Binder mutations at a helical surface of a SAP domain-containing protein

The target is a SAP domain-containing protein from Pleosporomycetidae, and the sequence shown may be only one domain of it. Its binding site is mostly helical and poses a mixed chemical problem. Greasy side chains, among them L21, L25, I28, L35, I47, M54 and I65, offer surface that a binder can bury. Around them lie charged and polar groups: the acids E31, E53, D64 and D68, the base R20, and H50 and Q57, which can hydrogen-bond. A binder must cover the first group without leaving the second unsatisfied.

Target sequence: MENVAPQPEPQPGPQPDFQRLTGALQDIATEYEKLVNLPPIAESAAIMQHIQEMQRQIQQTRTDITTDRRVTEYNSIARIQNSSVRKSDTPLTALRDYTTNADIPGFPATSAHLSNMSGPALDNVLTALGLPTNGSTEEKEKELRFYIGLKDPY

The starting design is a minibinder of 68 residues. Its helix 2 lays L29, L36 and L40 against the target's nonpolar surface, while E39 forms a salt bridge with the target's R20. Its helix 3 brings R47 to D64 and D68, R58 to H50 and E53, and I62 to H50, I51 and M54.

Starting binder: SMEEEIDEMERYIRSYAERNPGKAPAAQLLPGALDLARELIDAGSPRSRRNAARIVQRVYEIQRRLEQ

Computed backbone of the complex, before any changes:
Amino acid sequence: MENVAPQPEPQPGPQPDFQRLTGALQDIATEYEKLVNLPPIAESAAIMQHIQEMQRQIQQTRTDITTDRRVTEYNSIARIQNSSVRKSDTPLTALRDYTTNADIPGFPATSAHLSNMSGPALDNVLTALGLPTNGSTEEKEKELRFYIGLKDPY
Amino acid sequence: SMEEEIDEMERYIRSYAERNPGKAPAAQLLPGALDLARELIDAGSPRSRRNAARIVQRVYEIQRRLEQ
């Protein structure tokens, strides 16, 4: 059981720079609004339909960035709250699904409940957090425990 | 790679806008959309990458229509 312990910072890959994403989104949304007001795109209706579709895609991207930001912030706070948990029956702060910001069905209520989770139950929660589901049940439990902010007992 | 495709597409779009002043107002919006796509790729999440791909596809479709 050598070098399989998770990193102390359990974030998968680089974190999005939400300020830069929001800035880029705002810049292009602003420019597209100006274009709609210009009379001289005497272009076919097809080009105007594609520009309108781009505007809808930008709005969908804004919604997705907002959701990603909210869940990243929520789960970061939840991890901090869980990092002070010392007893196996202390209620955990549940993390949320990393793509939807929704509650994760079957998220363990306590460290003791986490210790009793089946492999399939662990897979369900790990998938909702964007974490790998390969490995033994013990490895999955350890990864989940670390990711949600619980400290090692020792 | 998608980043190489984005760079090539941006160069082409900017050259097209210079050669076609009547189309430049629409064509000049497209580099900004590609900048957003680059930022989404750098963000690295699967959803951000899917959104980047959708934006790039839409930029391609608009540019193709401008040339018709």
């Amino acid at each position: 059981m050598e070098n399989v312990a998770p990193q102390p910072e359990p974030q998968p890959g680089p974190q999005p720079d939400f300020q830069r994403l929001t800035g880029a989104l705002q810049d292009i949304a602003t420019e597209y609004e100006k274009l709609v007001n210009l009379p001289p795109i005497a272009e076919s209706a097809a080009i105007m339909q594609h520009i309108q579709e781009m505007q809808r895609q930008i709005q969908q991207t804004r919604t997705d960035i907002t959701t990603d930001r909210r869940v990243t912030e929520y789960n970061s706070i939840a991890r901090i709250q869980n990092s002070s948990v010392r007893k196996s029956d202390t209620p955990l702060t549940a993390l949320r699904d990393y793509t939807t910001n929704a509650d994760i069905p079957g998220f363990p209520a306590t460290s003791a409940h986490l210790s009793n989770m089946s492999g399939p139950a662990l897979d369900n929660v790990l998938t909702a957090l964007g974490l790998p589901t390969n490995g033994s049940t013990e490895e999955k439990e350890k990864e989940l425990r670390f990711y949600i902010g619980l400290k090692d007992p020792y | 790679s998608m980043e190489e495709e984005i760079d090539e597409m941006e160069r082409y779009i900017r050259s097209y806008a210079e050669r076609n002043p009547g189309k430049a107002p629409a064509a000049q919006l497209l580099p900004g959309a590609l900048d957003l796509a680059r930022e989404l790729i750098d963000a690295g999440s699967p959803r951000s990458r899917r959104n980047a791909a959708r934006i790039v596809q839409r930029v391609y479709e608009i540019q193709r229509r401008l040339e018709q």

Every structure here is modelled, and each verdict on binding is a prediction drawn from a score of the modelled interface, not a measurement. Each variant is compared with the template, the best design so far.

The first variant carries L66I, in helix 3, and is expected to reduce affinity, so the template stays. In the template, L66 packs against the target's I47. The variant has no reliably modelled pose, so its own contacts cannot be read. Isoleucine is as greasy as leucine, which suggests that side-chain shape matters here.

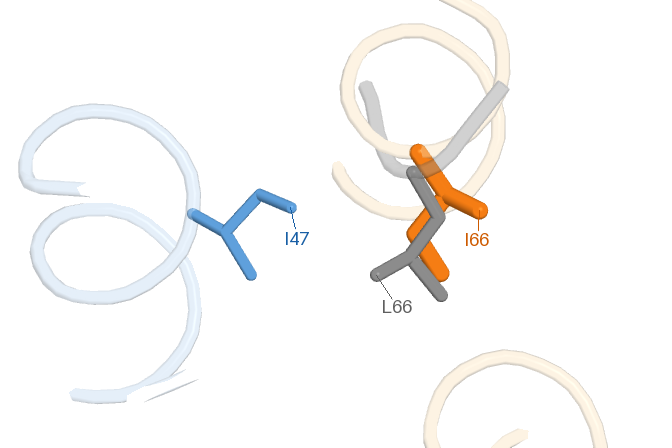
Close-up of L66I, with the old side chain gray, the new one orange and the target's I47 blue. Only one of the repeated predictions is pictured each time, with dashes for its possible hydrogen bonds; some don't hold up in repeat predictions, and the text doesn't count them.

The next variant combines P25F, R54E, E61T and L66A. It is inferior by the score, and the template is kept. P25 has no steady contact to lose, R54 hydrogen-bonds to Q57 through its backbone, E61 packs on H50, and L66 packs on I47. No dependable pose emerges for the variant. The smaller alanine may give up contact with I47, but the four effects cannot be separated.

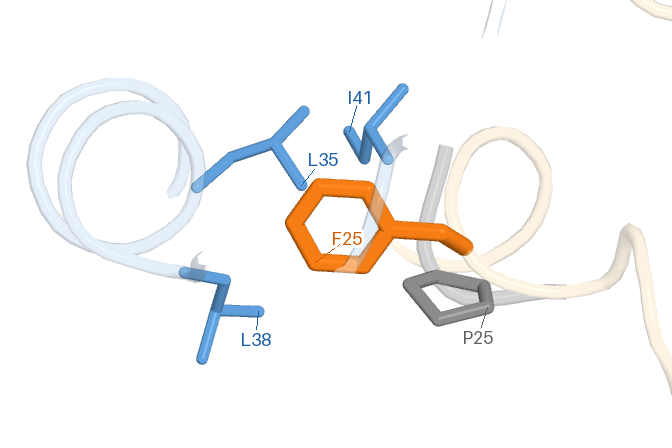
Close-up of P25F, with the variant laid onto the earlier design's pose and the target's L35, L38 and I41 drawn.

R54Y, in the middle of helix 3, is expected to reduce affinity greatly, and the template does not change. Arginine's one listed contact, a hydrogen bond to Q57, comes from its backbone, so a lost side-chain contact does not explain the drop. The bulk of the tyrosine ring may be poorly accommodated, though the variant's uncertain pose cannot confirm this.

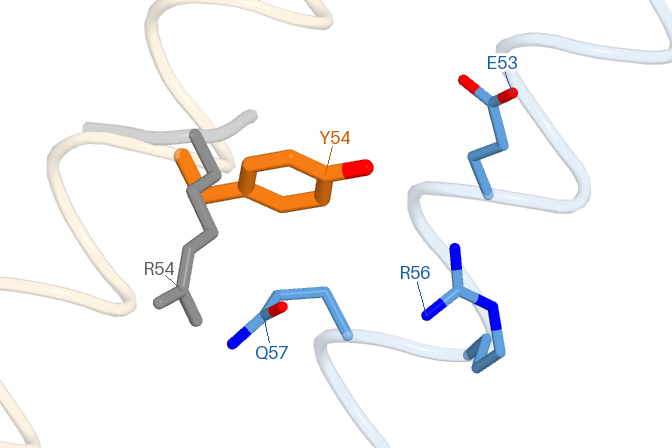
Close-up of R54Y, with the target's E53, R56 and Q57 drawn.

E39L, in helix 2, is expected to enhance affinity, and the variant becomes the template. E39 makes a salt bridge with the target's R20 and packs on A24; L39 gives up that charge pairing and packs on R20 instead. P25 gains contact with L38, while L29 loses Y32 and L66 loses I47. A plausible reason is that a greasy side chain suits the nonpolar part of this surface better than a charged one.

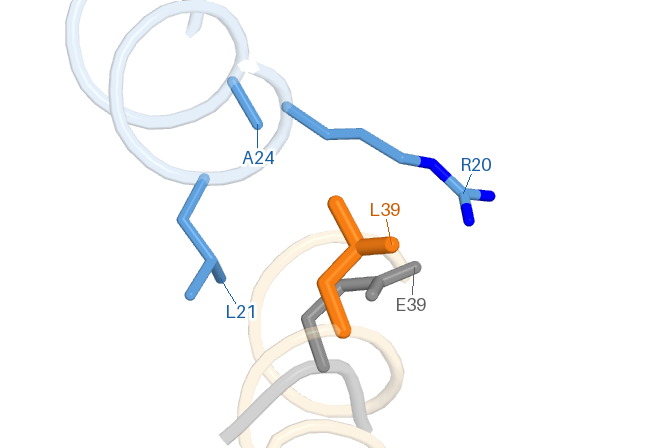
Close-up of E39L, with the target's R20, L21 and A24 drawn.

A33Q, also in helix 2, is far inferior by the score, leaving the E39L design as the template. A33 is a small residue resting on the target's Y32. Glutamine is larger and polar, and may be costly here if it finds no hydrogen-bonding partner. The model gives no trustworthy pose in which to check.

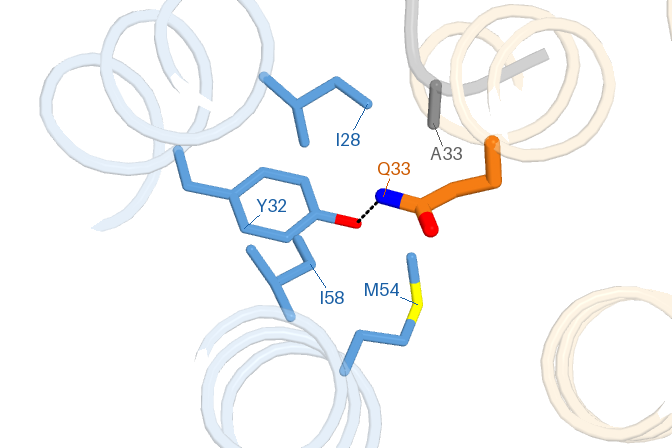
Close-up of A33Q, with the target's I28, Y32, M54 and I58 drawn.

P25L, near the start of helix 2, is expected to reduce affinity, so the template holds. P25 packs on the target's L38, whereas L25 reaches I51. A33 gains M54, but A26 loses I41 and I55 loses M54. The larger side chain is accommodated, then, but perhaps at the expense of packing by its neighbors.

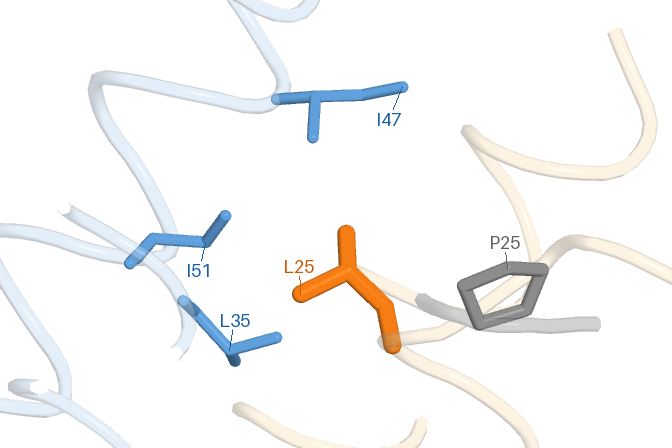
Close-up of P25L, with the old binder laid onto the new pose and the target's L35, I47 and I51 drawn.

L29N, A33E, L39F and S48F are made together, and the resulting variant is expected to bind far less tightly; the template is retained. L29 packs on L35, A33 on Y32 and L39 on R20, while S48 lies at the edge of I65 and D68. With no firm pose for the variant, the new contacts are unknown. Polar asparagine is a likely poor match for L35, but none of the four mutations can be singled out.

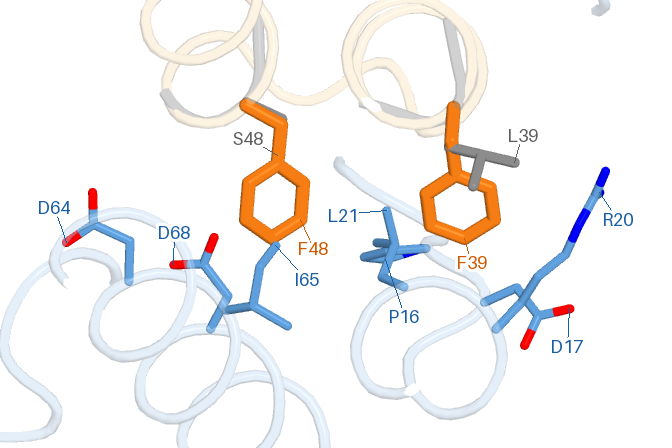
Close-up of S48F and L39F, with the variant laid onto the earlier design's pose and the target's P16, D17, R20, L21, D64, I65 and D68 drawn.

R47E, near the start of helix 3, is far inferior by the score and is not carried forward. R47 forms a salt bridge with the target's D68, packs on D64 and T99, and uses its side chain to hydrogen-bond to the backbone of both. Glutamate reverses the charge beside two acids, so repulsion probably replaces attraction, although the variant's pose is too uncertain to show it.

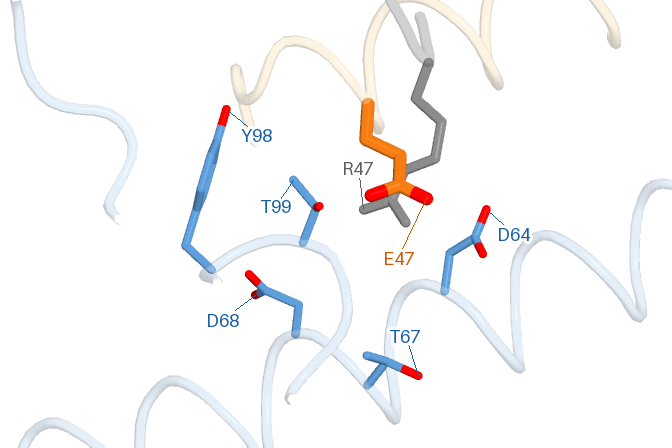
Close-up of R47E, with the target's D64, T67, D68, Y98 and T99 drawn.

E61S, toward the end of helix 3, is expected to reduce affinity, and the template stands. Both E61 and S61 pack on the target's H50, so the listed contacts do not explain the loss. The shorter serine may simply cover less of the histidine.

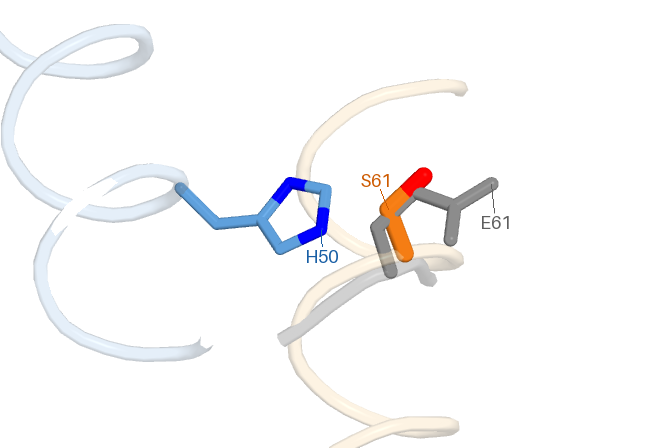
Close-up of E61S, with the target's H50 drawn.

G32K, in helix 2, is expected to enhance affinity greatly, and this variant becomes the template. G32 only grazes I28, while K32 packs on the target's D27, where opposite charges may help. Nearby, Q28 gains E31, and L29 and L30 both gain M54. Three contacts disappear: A26 with I41, I55 with M54, and E61 with H50.

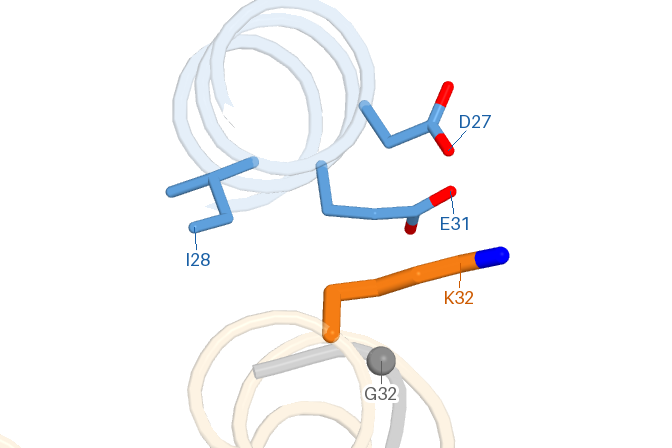
Close-up of G32K, with the target's D27, I28 and E31 drawn.

R65E, near the end of helix 3, leaves predicted affinity essentially unchanged, and the template remains. R65 packs on and hydrogen-bonds to the target's H50. E65 loses the hydrogen bond but packs on A46, I47 and H50. L29 gains I28 as L30 loses M54. Contact made by the length of the side chain may matter more here than its charge.

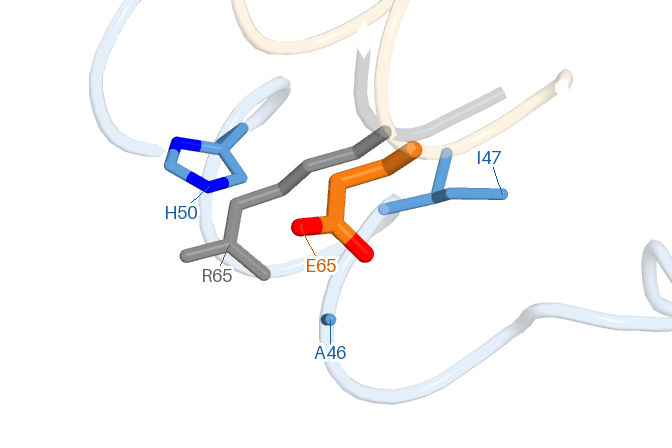
Close-up of R65E, with the target's A46, I47 and H50 drawn.

P25Q, A43Q, R58K and I62F form one variant, which is level with the template by the score and does not replace it. Q25 exchanges L35 for L38 and I41, and Q43 keeps P16 while adding a hydrogen bond to D68. K58 trades a hydrogen bond with H50 for a salt bridge with E53. F62 still packs on I47, H50 and I51, gains L35 and loses M54. Elsewhere, A33 loses M54 and L36 loses L25 and I58. Gains and losses may roughly cancel.

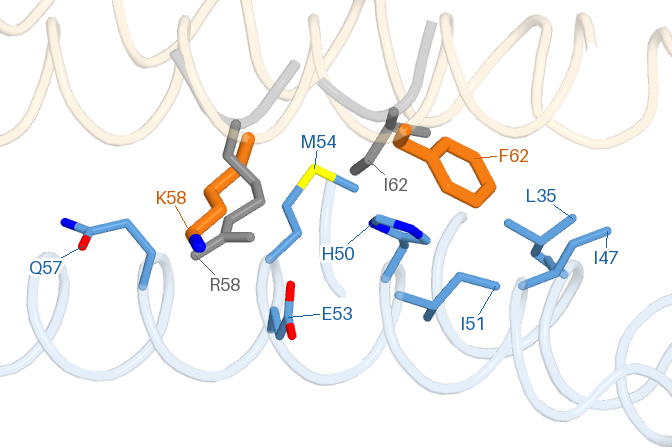
Close-up of I62F and R58K, with the target's L35, I47, H50, I51, E53, M54 and Q57 drawn.

A33L, L39A, N51E and I55V come together in a variant expected to reduce affinity greatly, so the template is unchanged. A33 packs on M54, L39 on R20 and L21, and I55 on I58; N51 packs on T61 and hydrogen-bonds to D64. The model is unsure how the variant sits. A glutamate near D64 could add repulsion, but the contribution of each mutation remains unknown.

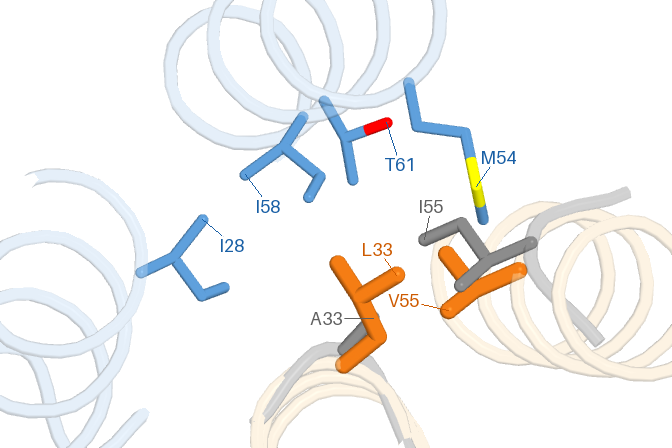
Close-up of A33L and I55V, with the target's I28, M54, I58 and T61 drawn.

L40F, in helix 2, is far inferior by the score, and the template is kept. L40 packs among the target's L21, T61 and I65. Phenylalanine is also nonpolar, so its greater size is the likelier problem, but no confident placement is available to test that.

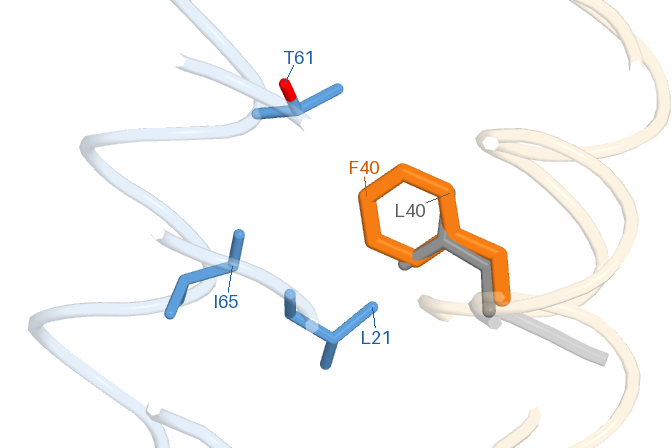
Close-up of L40F, with the target's L21, T61 and I65 drawn.

The variant with L36Y, L39V, R58H and L66Y is expected to reduce affinity greatly, and the template carries on. The binder shifts. Y36 keeps L21-side neighbors P16, F18 and L21 along with I58, but loses A24, L25 and I28; V39 moves from R20 and L21 to P16. H58 still reaches H50, and Y66 still packs on I47. Q28, L30 and K32 lose E31, M54 and D27. The bulkier, more polar Y36 may help drive the shift, though the mutations are not separated.

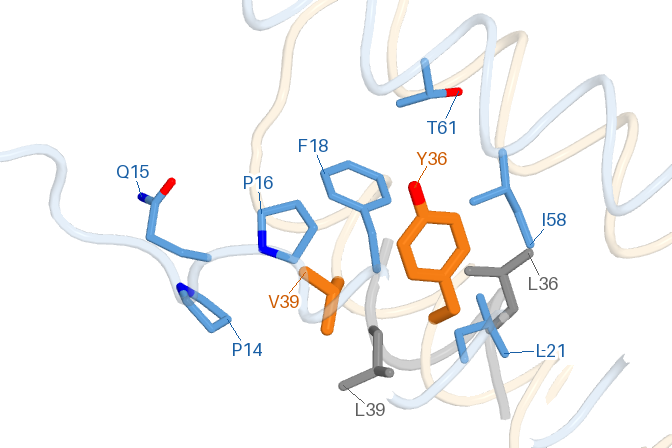
Close-up of L36Y and L39V, with the target's P14, Q15, P16, F18, L21, I58 and T61 drawn.

L39V alone is inferior by the score, and the template does not move. V39 still packs on the target's R20 and L21, but L40 loses L21 and L30 loses M54. D42 gains a salt bridge with R20, while D35 comes near the like-charged D27. Valine's smaller side chain probably fills this position less well.

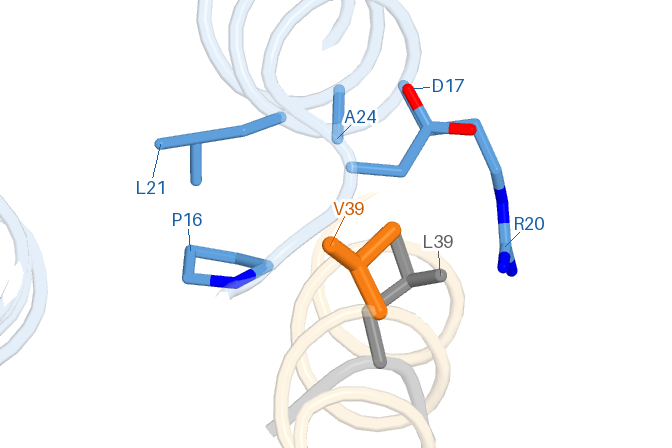
Close-up of L39V, with the target's P16, D17, R20, L21 and A24 drawn.

A33Q, R58L, I62F and Q63R are combined in a variant expected to enhance affinity, and it becomes the template. Q33 packs on I28 and M54 and hydrogen-bonds to Y32 and H50. L58 gives up a hydrogen bond to H50 and packs on E53, M54 and Q57; F62 keeps I47 and H50. R63, like Q63, has no steady contact. As the binder shifts, K23 gains I47, P46 gains Y98 and S45 gains a hydrogen bond to D68, while Q28, L29 and L30 lose contacts. Q33 may succeed here because its polar group finds partners, but the gain belongs to the combination.

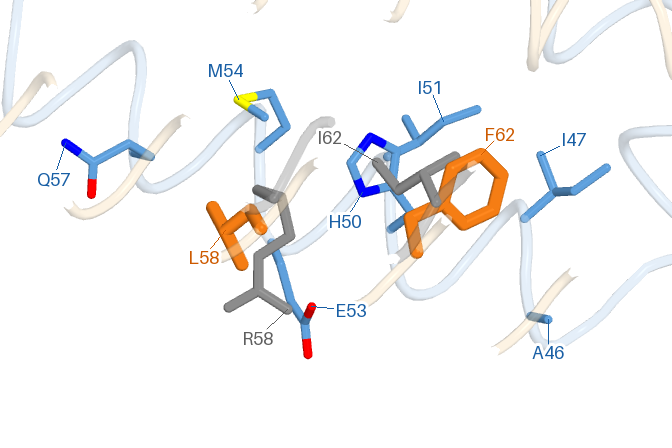
Close-up of R58L and I62F, with the target's A46, I47, H50, I51, E53, M54 and Q57 drawn.

S48Q, in helix 3, makes no real difference to predicted affinity, and the template stays. S48 only skims the target's D68, whereas Q48 hydrogen-bonds to it. This added polar contact may bring little net benefit at a site already served by R47.

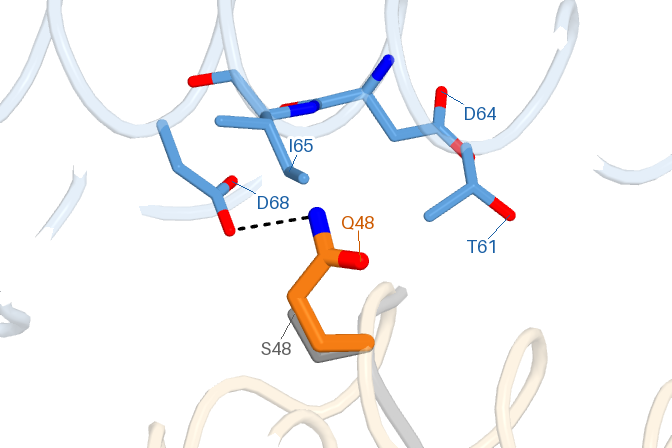
Close-up of S48Q, with the target's T61, D64, I65 and D68 drawn.

D42E, late in helix 2, scores on a par with the template and is not carried forward. Neither side chain has a steady target contact, and the charge is the same, which fits the flat result. A43 gains packing on P16, without visible benefit.

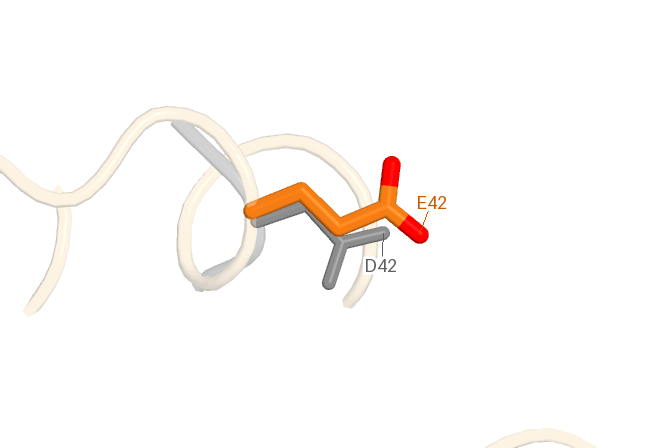
Close-up of D42E, where no target residue is close enough to be drawn.

The best design is therefore the template carrying E39L, G32K, A33Q, R58L, I62F and Q63R, and its predicted affinity is far better than that of the starting design.

Best binder: SMEEEIDEMERYIRSYAERNPGKAPAAQLLPKQLDLARLLIDAGSPRSRRNAARIVQLVYEFRRRLEQ

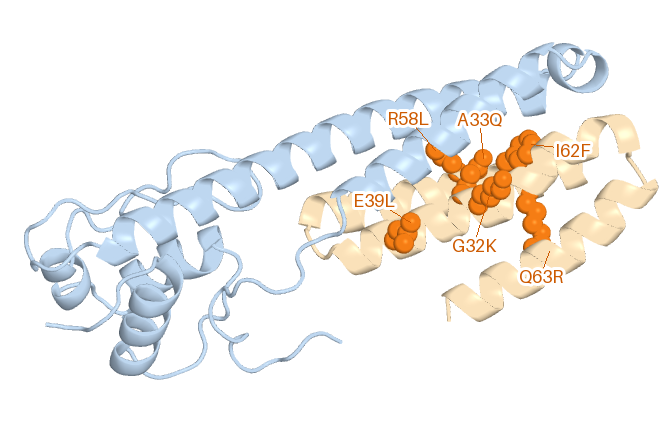
The whole final complex, with the target pale blue, the binder pale orange and the side chains that differ from the start shown as orange spheres.

Taken together, the predictions favor a binder that presents a nonpolar face on helix 2 and a mixed face on helix 3. On helix 2, L29, L36 and L40 cover the target's greasy surface. Position 40 wants leucine rather than bulkier phenylalanine. Position 39 favors leucine over glutamate or valine; alanine and phenylalanine appear there only in losing combinations. Lysine at position 32 is strongly favored over glycine, though its contact with D27 is not among the confident ones in the final model. Position 33 depends on context: glutamine is costly alone in an earlier template, yet acceptable in the final combination, where it has hydrogen-bonding partners. At position 25, proline is safer than leucine.

On helix 3, R47 is the clearest polar requirement. A positive side chain suits D64 and D68, and a negative one should be avoided. N51 also reaches D64, but its importance is not isolated. L58 and F62 belong to the best combination, so nonpolar side chains are reasonable there without being individually proven. Tyrosine at position 54, serine at 61 and isoleucine at 66 are best avoided. Positions 42, 48 and 65 tolerate the single changes tried, so they offer room to adjust other properties, with little predicted gain in affinity.